Engineer: The target is the CRISPR-associated endoribonuclease Cas2 from Shewanella, and the binder is a 63-residue minibinder.
Target sequence: MSNHKYQFLICYDIREPRRLQKLQRLLRRHCLKLQASVYLFKGNSQAGESLRQQISQHIDRRQDDVRVYQLSLHCLCEFYGLLPWPKEIFYADLPVFRHQPLIAHAAQAK
Starting binder sequence: MKEIEYPVILIIPLSAKKEVPEIIKKKVEEAKKEGVKSLRRKIDELPRSGTIIVLITGIKPEQ
Everything said here about structure or binding comes from computer-predicted complexes judged at their interface, not from measurement. The first mutant carries P7A, in the binder's first strand, and R48D, in the loop after its second strand. How does it fare?

Analyst: Computed binding stays about level, so the starting design remains the baseline. Pro7 lies against the target's Cys75 and pairs through its backbone with Leu76, and Ala7 keeps both contacts. Arg48 touches the target's Asp13 and Arg15, and its side chain hydrogen-bonds to the backbone of Ile14. Asp48 loses the Ile14 bond but keeps its own backbone bond to Asp13. The likely reason for the tie is a trade of charges: the binder's arginine sits near a target arginine, while its replacement sits near a target aspartate.

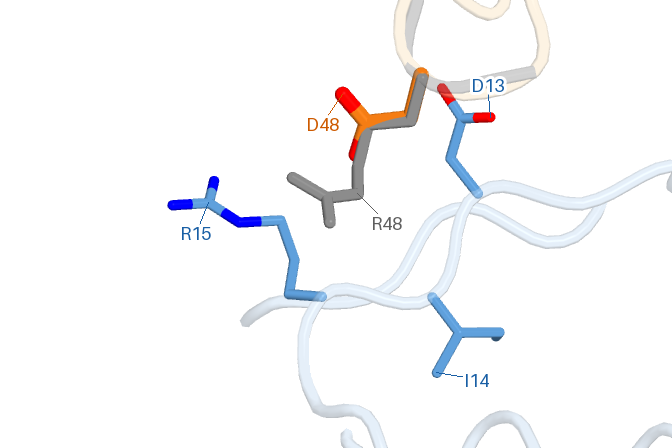
Close-up of R48D, with the old side chain in gray, the new one in orange and the target's Asp13, Ile14 and Arg15 in blue. Throughout, dashed lines are the polar contacts of just the one model drawn; a bond that most other predictions lack is treated as absent in the text.

Engineer: Next, from the same baseline, S49V in that loop and I53L in the third strand.

Analyst: This mutant is a far poorer predicted binder, and the baseline stands. Ser49 hydrogen-bonds to the target's Asp13 through both its backbone and its side chain. Val49 has neither bond and rests against Ser37 instead. Leu53 still touches Cys11 and Tyr69, just as Ile53 does. The lost bonds at position 49 are the likelier cause, since valine's side chain cannot hydrogen-bond to an aspartate, but the two edits are not separated.

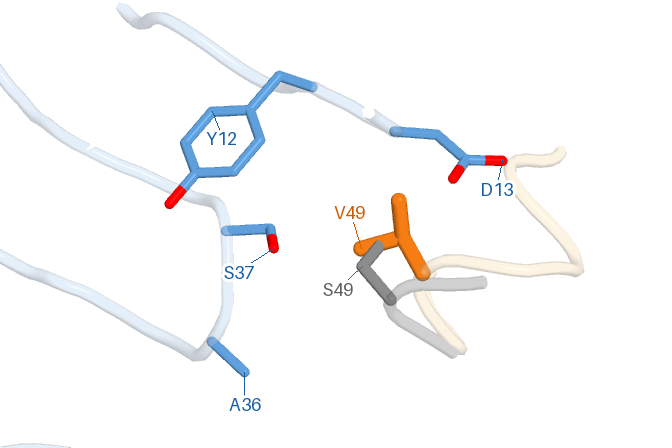
Close-up of S49V, with the target's Tyr12, Asp13, Ala36 and Ser37.

Engineer: What about I9F in the first strand with L46R in the second?

Analyst: It falls far behind in the prediction, so neither edit is kept. Ile9 sits against the target's Leu9, Tyr69 and Cys75. Phe9 keeps the backbone pairing with Leu76 and Glu78 but gives up Leu9 for Cys77. Leu46 touches Cys11, Tyr12, Asp13 and Asp65; Arg46 keeps only Asp65, now as a salt bridge, and comes close to the target's Arg67. The single salt bridge probably doesn't repay the lost packing and the nearby like charge, though I9F may share the blame.

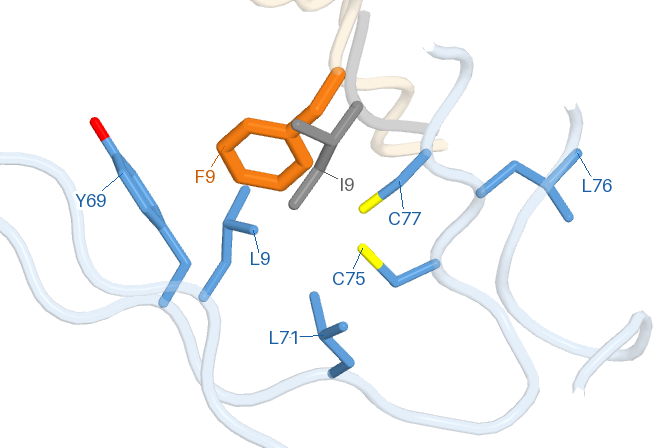
Close-up of I9F, with the target's Leu9, Tyr69, Leu71, Cys75, Leu76 and Cys77.

Engineer: Now I11W and P13V, both in the first strand.

Analyst: The pair is expected to reduce affinity, and the baseline is unchanged. Ile11 touches the target's Phe79 and pairs through its backbone with Glu78 and Tyr80. Trp11 keeps all of that and adds Leu9, Gln35, Val38 and Trp85. Pro13 lies against Tyr80 and Leu102; Val13 gains a backbone bond to Tyr80 but touches Gly81 instead. Gaining contacts while losing predicted binding is a useful warning: more contact isn't always better. The contacts don't show which edit costs more.

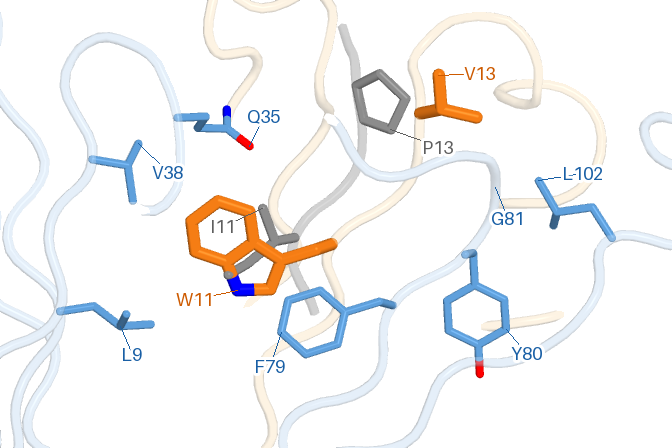
Close-up of I11W and P13V, with the target's Leu9, Gln35, Val38, Phe79, Tyr80, Gly81 and Leu102.

Engineer: And I12F in the first strand with I53W in the third?

Analyst: Computed binding goes down sharply, and the baseline holds. Ile12 normally rests against the target's Tyr80, and Ile53 against Cys11 and Tyr69. With both rings in place, the prediction no longer settles on an arrangement that can be trusted, so there are no new contacts to read. Both edits add a lot of bulk, which may be too much for these places, but that is only a guess.

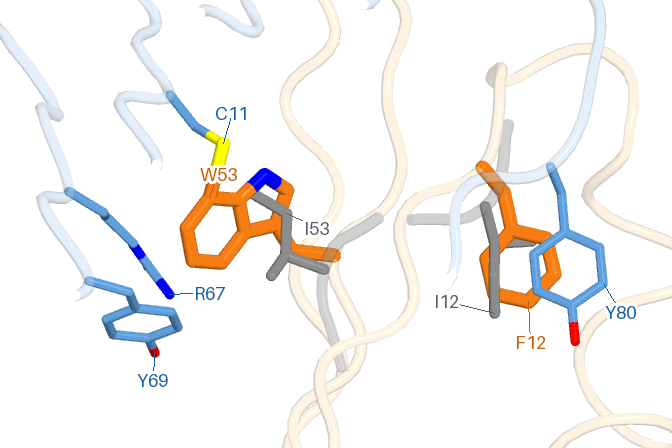
Close-up of I53W and I12F, with the target's Cys11, Arg67, Tyr69 and Tyr80.

Engineer: Try two lysines: L46K in the second strand and S49K in the loop.

Analyst: That mutant is also a much poorer predicted binder and is set aside. Leu46 packs among Cys11, Tyr12, Asp13 and Asp65 of the target, while Ser49 bonds to Asp13. The model again gives no dependable placement for the replacements. Asp13 and Asp65 might seem to invite positive charge, but Arg67 is close by, and lysine is a poor substitute for leucine's nonpolar packing. That is an inference, and the two edits can't be told apart.

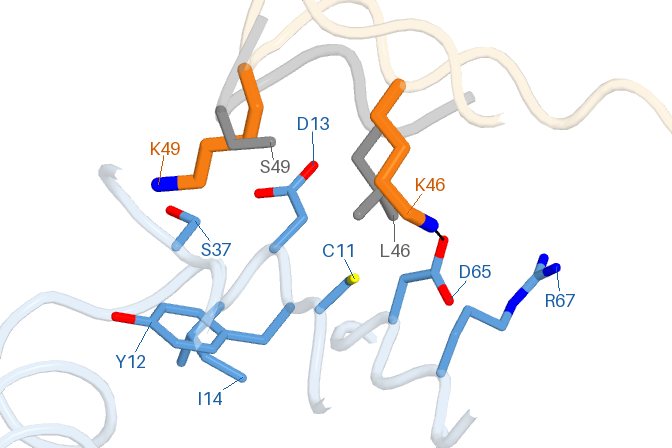
Close-up of L46K and S49K, with the target's Cys11, Tyr12, Asp13, Ile14, Ser37, Asp65 and Arg67.

Engineer: Next, K42E at the second strand and I53F in the third.

Analyst: It comes out behind in the prediction, and the baseline stays. Lys42 sits near the target's Arg67, so a switch to glutamate looks sensible on charge alone. Yet Glu42 makes only faint contact with that arginine and forms no salt bridge. Phe53 keeps Cys11 but swaps Tyr69 for Val38. Losing the Tyr69 contact may be part of the cost, but the pairing leaves this open.

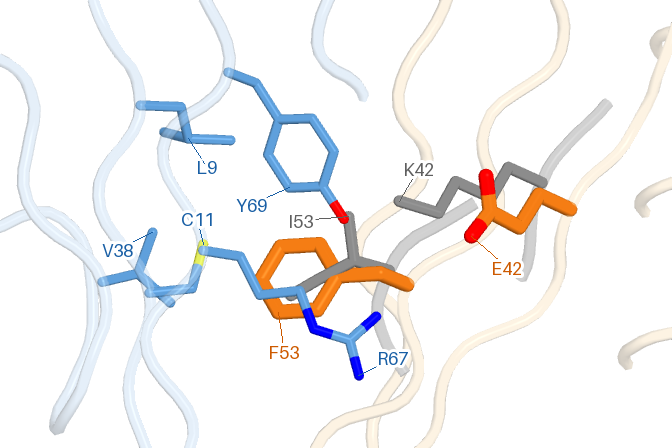
Close-up of I53F and K42E, with the target's Leu9, Cys11, Val38, Arg67 and Tyr69.

Engineer: K42E again, this time with I23K in the first helix.

Analyst: This one, too, is a poorer predicted binder, so the baseline keeps Ile23 and Lys42. Lys23 still lies against the target's Tyr80, as Ile23 does. Glu42 has no lasting contact with the target at all. Elsewhere, the binder's Ile4 loses His74, Ile9 loses Tyr69, and Arg48 loses its side-chain bond to the backbone of Ile14. A charge swap helps only if the new partner is actually reached, and here it isn't.

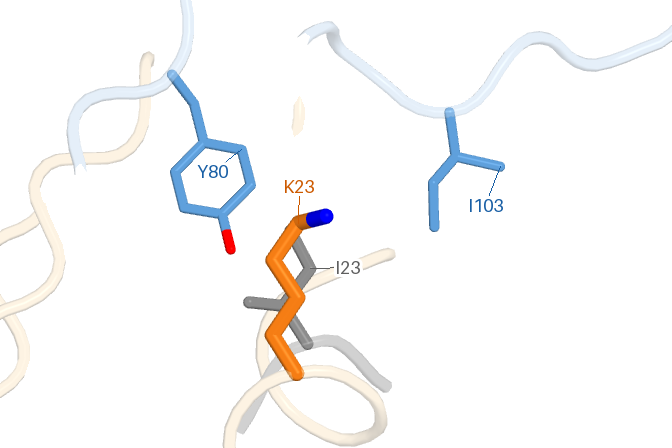
Close-up of I23K, with the target's Tyr80 and Ile103.

Engineer: What happens with D44Y in the second strand and I56M in the third?

Analyst: Predicted affinity is essentially unchanged, and the baseline is retained. Asp44 forms a salt bridge with the target's Arg67 and hydrogen-bonds to Tyr69. Tyr44 loses both but still lies against Arg67. Residue 56 has no lasting target contact before or after its edit. An aromatic ring can sit favorably against a positive charge, which may offset the lost salt bridge.

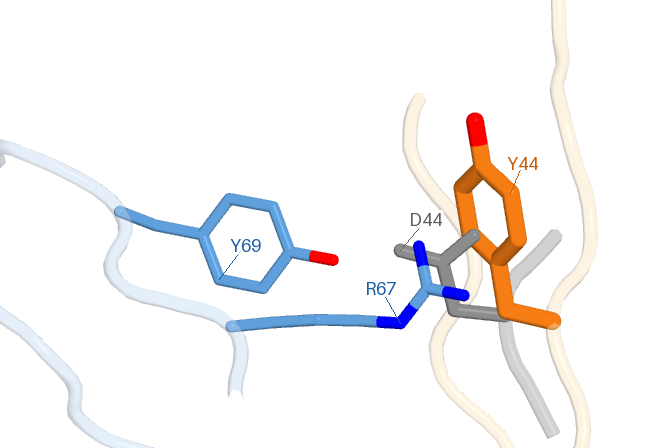
Close-up of D44Y, with the target's Arg67 and Tyr69.

Engineer: Then I23T in the helix with L46I in the second strand.

Analyst: The mutant falls far behind in the prediction and isn't carried forward. Ile23 normally touches the target's Tyr80, and Leu46 touches Cys11, Tyr12, Asp13 and Asp65. No reliable arrangement comes out for either replacement, so the contacts can't explain the drop. Isoleucine is as nonpolar as leucine, so if L46I contributes, shape rather than polarity is the likelier issue.

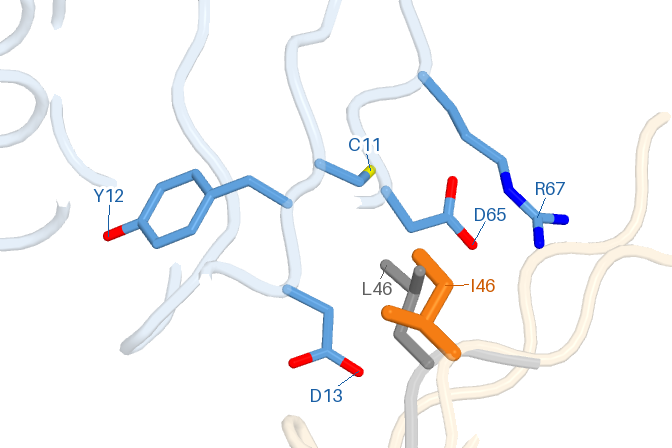
Close-up of L46I, with the target's Cys11, Tyr12, Asp13, Asp65 and Arg67.

Engineer: Position 46 again, now L46F, together with P7E in the first strand.

Analyst: Computed binding goes up, and both edits enter the baseline. Phe46 keeps all four of leucine's neighbors on the target, Cys11, Tyr12, Asp13 and Asp65, and adds Arg67. Glu7 keeps Pro7's contact with Cys75 and its backbone pairing with Leu76, while its side chain gains hydrogen bonds to Ser72, at both the side chain and the backbone. The larger nonpolar ring and the new polar contacts are both plausible sources of the gain; this mutant can't divide the credit.

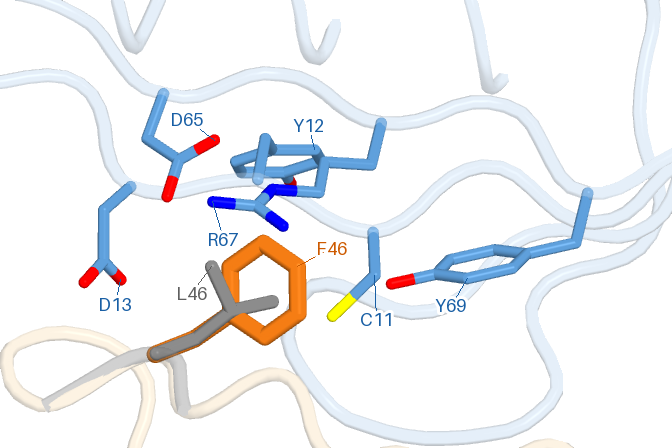
Close-up of L46F, with the target's Cys11, Tyr12, Asp13, Asp65, Arg67 and Tyr69.

Engineer: With Glu7 and Phe46 in the baseline, what does F46H do alongside I53L?

Analyst: The pair is expected to reduce affinity, so Phe46 and Ile53 stay. His46 keeps the target's Cys11 and Arg67 and gains a hydrogen bond to Tyr69, but no longer touches Tyr12, Asp13 or Asp65. Leu53 matches isoleucine's contacts with Cys11 and Tyr69. Histidine is smaller and more polar than phenylalanine, so one new hydrogen bond probably doesn't make up for the lost packing.

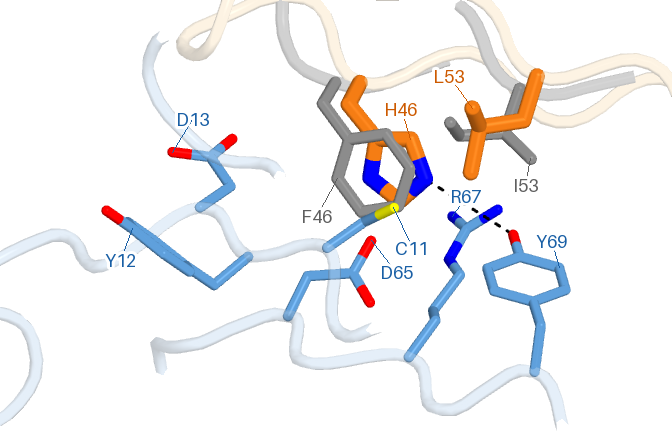
Close-up of F46H and I53L, with the target's Cys11, Tyr12, Asp13, Asp65, Arg67 and Tyr69.

Engineer: Turn to the other edge: A16V in the loop before the first helix, and E19R in that helix.

Analyst: The prediction hardly moves, and the baseline is kept. Ala16 and Glu19 both touch the target's Leu102, and the side chain of Glu19 also bonds to the backbone of Ile103. Val16 and Arg19 have no lasting contact with the target. The contacts alone would suggest a loss, so they don't explain this tie. Perhaps this edge adds little to predicted binding.

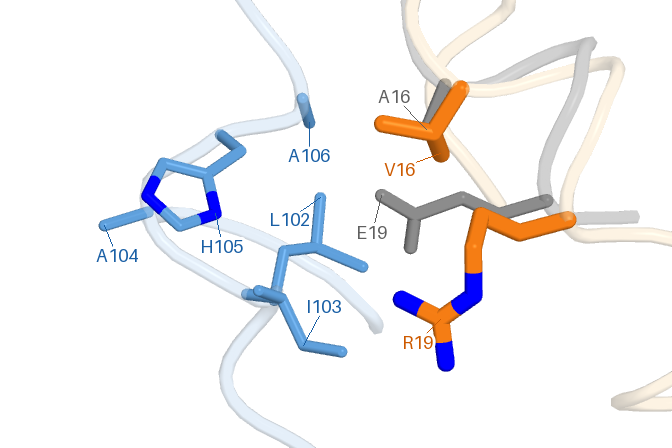
Close-up of E19R and A16V, with the target's Leu102, Ile103, Ala104, His105 and Ala106.

Engineer: Back to the first strand, with E7Q and L10S.

Analyst: This mutant is a better predicted binder, and both edits join the baseline. Gln7 keeps glutamate's bonds to Ser72 and its backbone pairing with Leu76, then adds a side-chain bond to the backbone of Gln70 and contact with Leu71. Ser10 keeps the target's Tyr80 but lets go of Glu78, which the binder's Val8 now touches. Glutamine's uncharged amide can both donate and accept hydrogen bonds, which may suit this polar stretch of backbone. How much L10S contributes remains unknown.

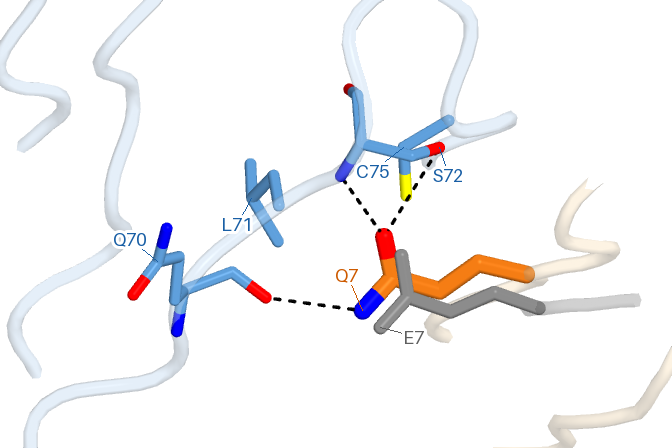
Close-up of E7Q, with the target's Gln70, Leu71, Ser72 and Cys75.

Engineer: From that baseline, Q7S with R48D.

Analyst: It comes out behind, so Gln7 and Arg48 remain. Ser7 still bonds to the target's Ser72 and pairs with Leu76, but loses Gln70, Leu71 and Cys75. Asp48 again keeps the backbone bond to Asp13 while bringing a like charge near it. R48D was part of a level result earlier, so the shorter side chain at position 7 is the likelier cost, though the backgrounds differ.

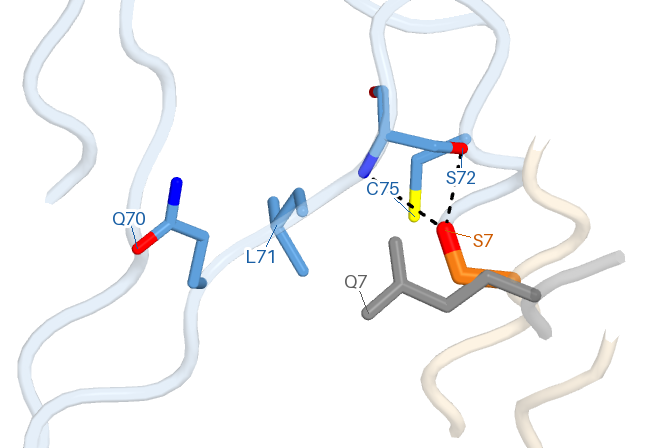
Close-up of Q7S, with the target's Gln70, Leu71, Ser72 and Cys75.

Engineer: Now I9E in the first strand and I23M in the helix.

Analyst: Computed binding goes down, and the baseline is unchanged. Glu9 keeps the backbone pairing with the target's Leu76 and Glu78 and still touches Leu9 and Tyr69, trading Cys77 for Leu71 and Cys75. Met23 stays against Tyr80. Ser10 even gains a bond to Glu78, while Ala16 and Glu19 lose Leu102. The likely problem is a charged side chain placed among largely nonpolar neighbors, though I23M may also matter.

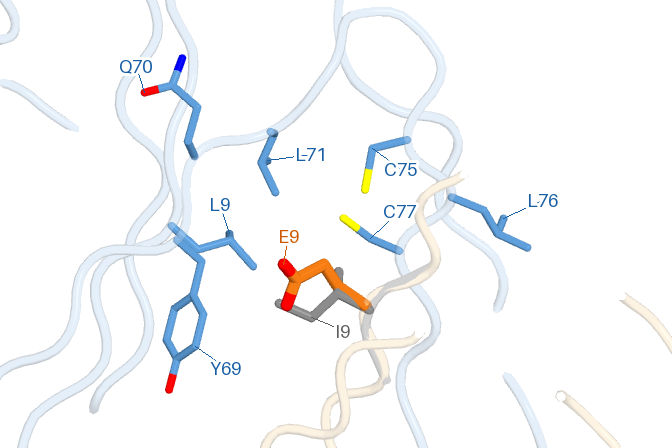
Close-up of I9E, with the target's Leu9, Tyr69, Gln70, Leu71, Cys75, Leu76 and Cys77.

Engineer: I23M once more, now with D44V in the second strand.

Analyst: That gives a far poorer predicted binder, and Asp44 stays in the baseline. Asp44 holds the target's Arg67 in a salt bridge and bonds to Tyr69. Val44 merely rests against Arg67. Met23 again keeps Tyr80, but Ile9 loses Tyr69 and Cys77. Valine offers neither a charge nor an aromatic ring to the arginine, which may be why it does worse than tyrosine did here, allowing for the different partner edits.

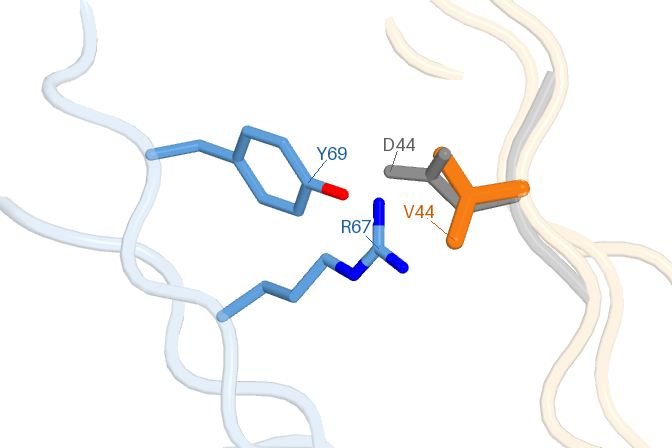
Close-up of D44V, with the target's Arg67 and Tyr69.

Engineer: And E5L in the first strand with E45V in the second?

Analyst: The two come out about even with the baseline, so neither is adopted. Leu5 touches the target's Ser72 just as Glu5 does, and residue 45 has only slight contact with Asp65 either way. The binder's Val8 loses Glu78. With the direct contacts so little altered, a level result is unsurprising.

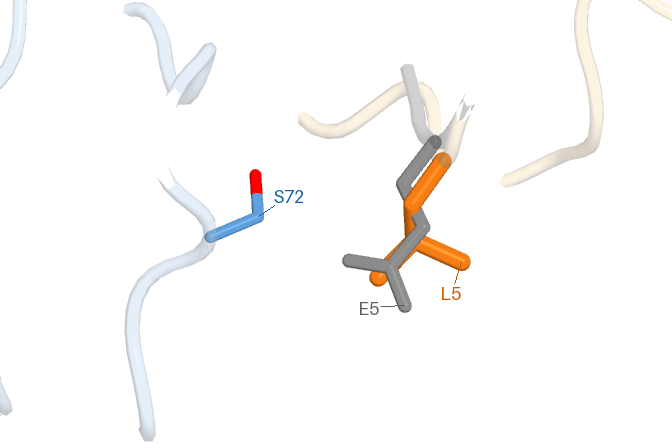
Close-up of E5L, with the target's Ser72.

Engineer: Which design is the overall best?

Analyst: The baseline carrying P7Q, L10S and L46F. It is a far better predicted binder than the starting design, and its modelled interface is confident.
Final binder sequence: MKEIEYQVISIIPLSAKKEVPEIIKKKVEEAKKEGVKSLRRKIDEFPRSGTIIVLITGIKPEQ

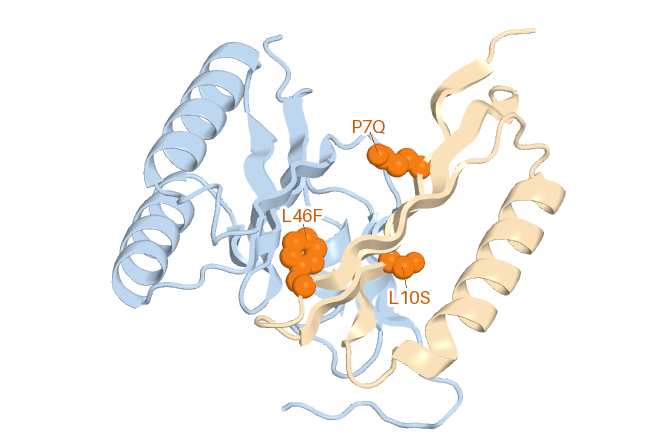
The whole final complex, with the target in pale blue, the binder in pale orange and the side chains that differ from the start as orange spheres.

Engineer: So what does this target want from a binder?

Analyst: The predictions favor a first strand that pairs by backbone with the target's Leu76, Glu78 and Tyr80. Within it, position 7 does best with a side chain long enough to bond around Ser72 and Gln70, and glutamine is the strongest choice tried. Position 9 favors isoleucine; phenylalanine and glutamate both appear in weaker mutants. Bulky aromatics at 11 and 12 are also best avoided, with the caution that each was tried only alongside another edit.

Position 46 favors a large, nonpolar aromatic side chain against Cys11, Tyr12, Asp13, Asp65 and Arg67. Arginine, lysine, histidine and even isoleucine all occur in poorer mutants. Beside it, position 44 should offer Arg67 something it can use: aspartate is the safe choice, tyrosine seems tolerable and valine looks risky. Serine at 49 suits Asp13, and isoleucine at 53 suits Cys11 and Tyr69. Keep lysine at 42, since glutamate never secures Arg67 and both mutants carrying it fall behind.

Positions 5, 16, 19 and 45 look more forgiving, and 48 may be too. The broader lesson is to match size and polarity to the local surface, and not to trust an added contact or a tempting charge swap by itself. Because edits came in pairs, these are preferences to test one at a time, not settled rules.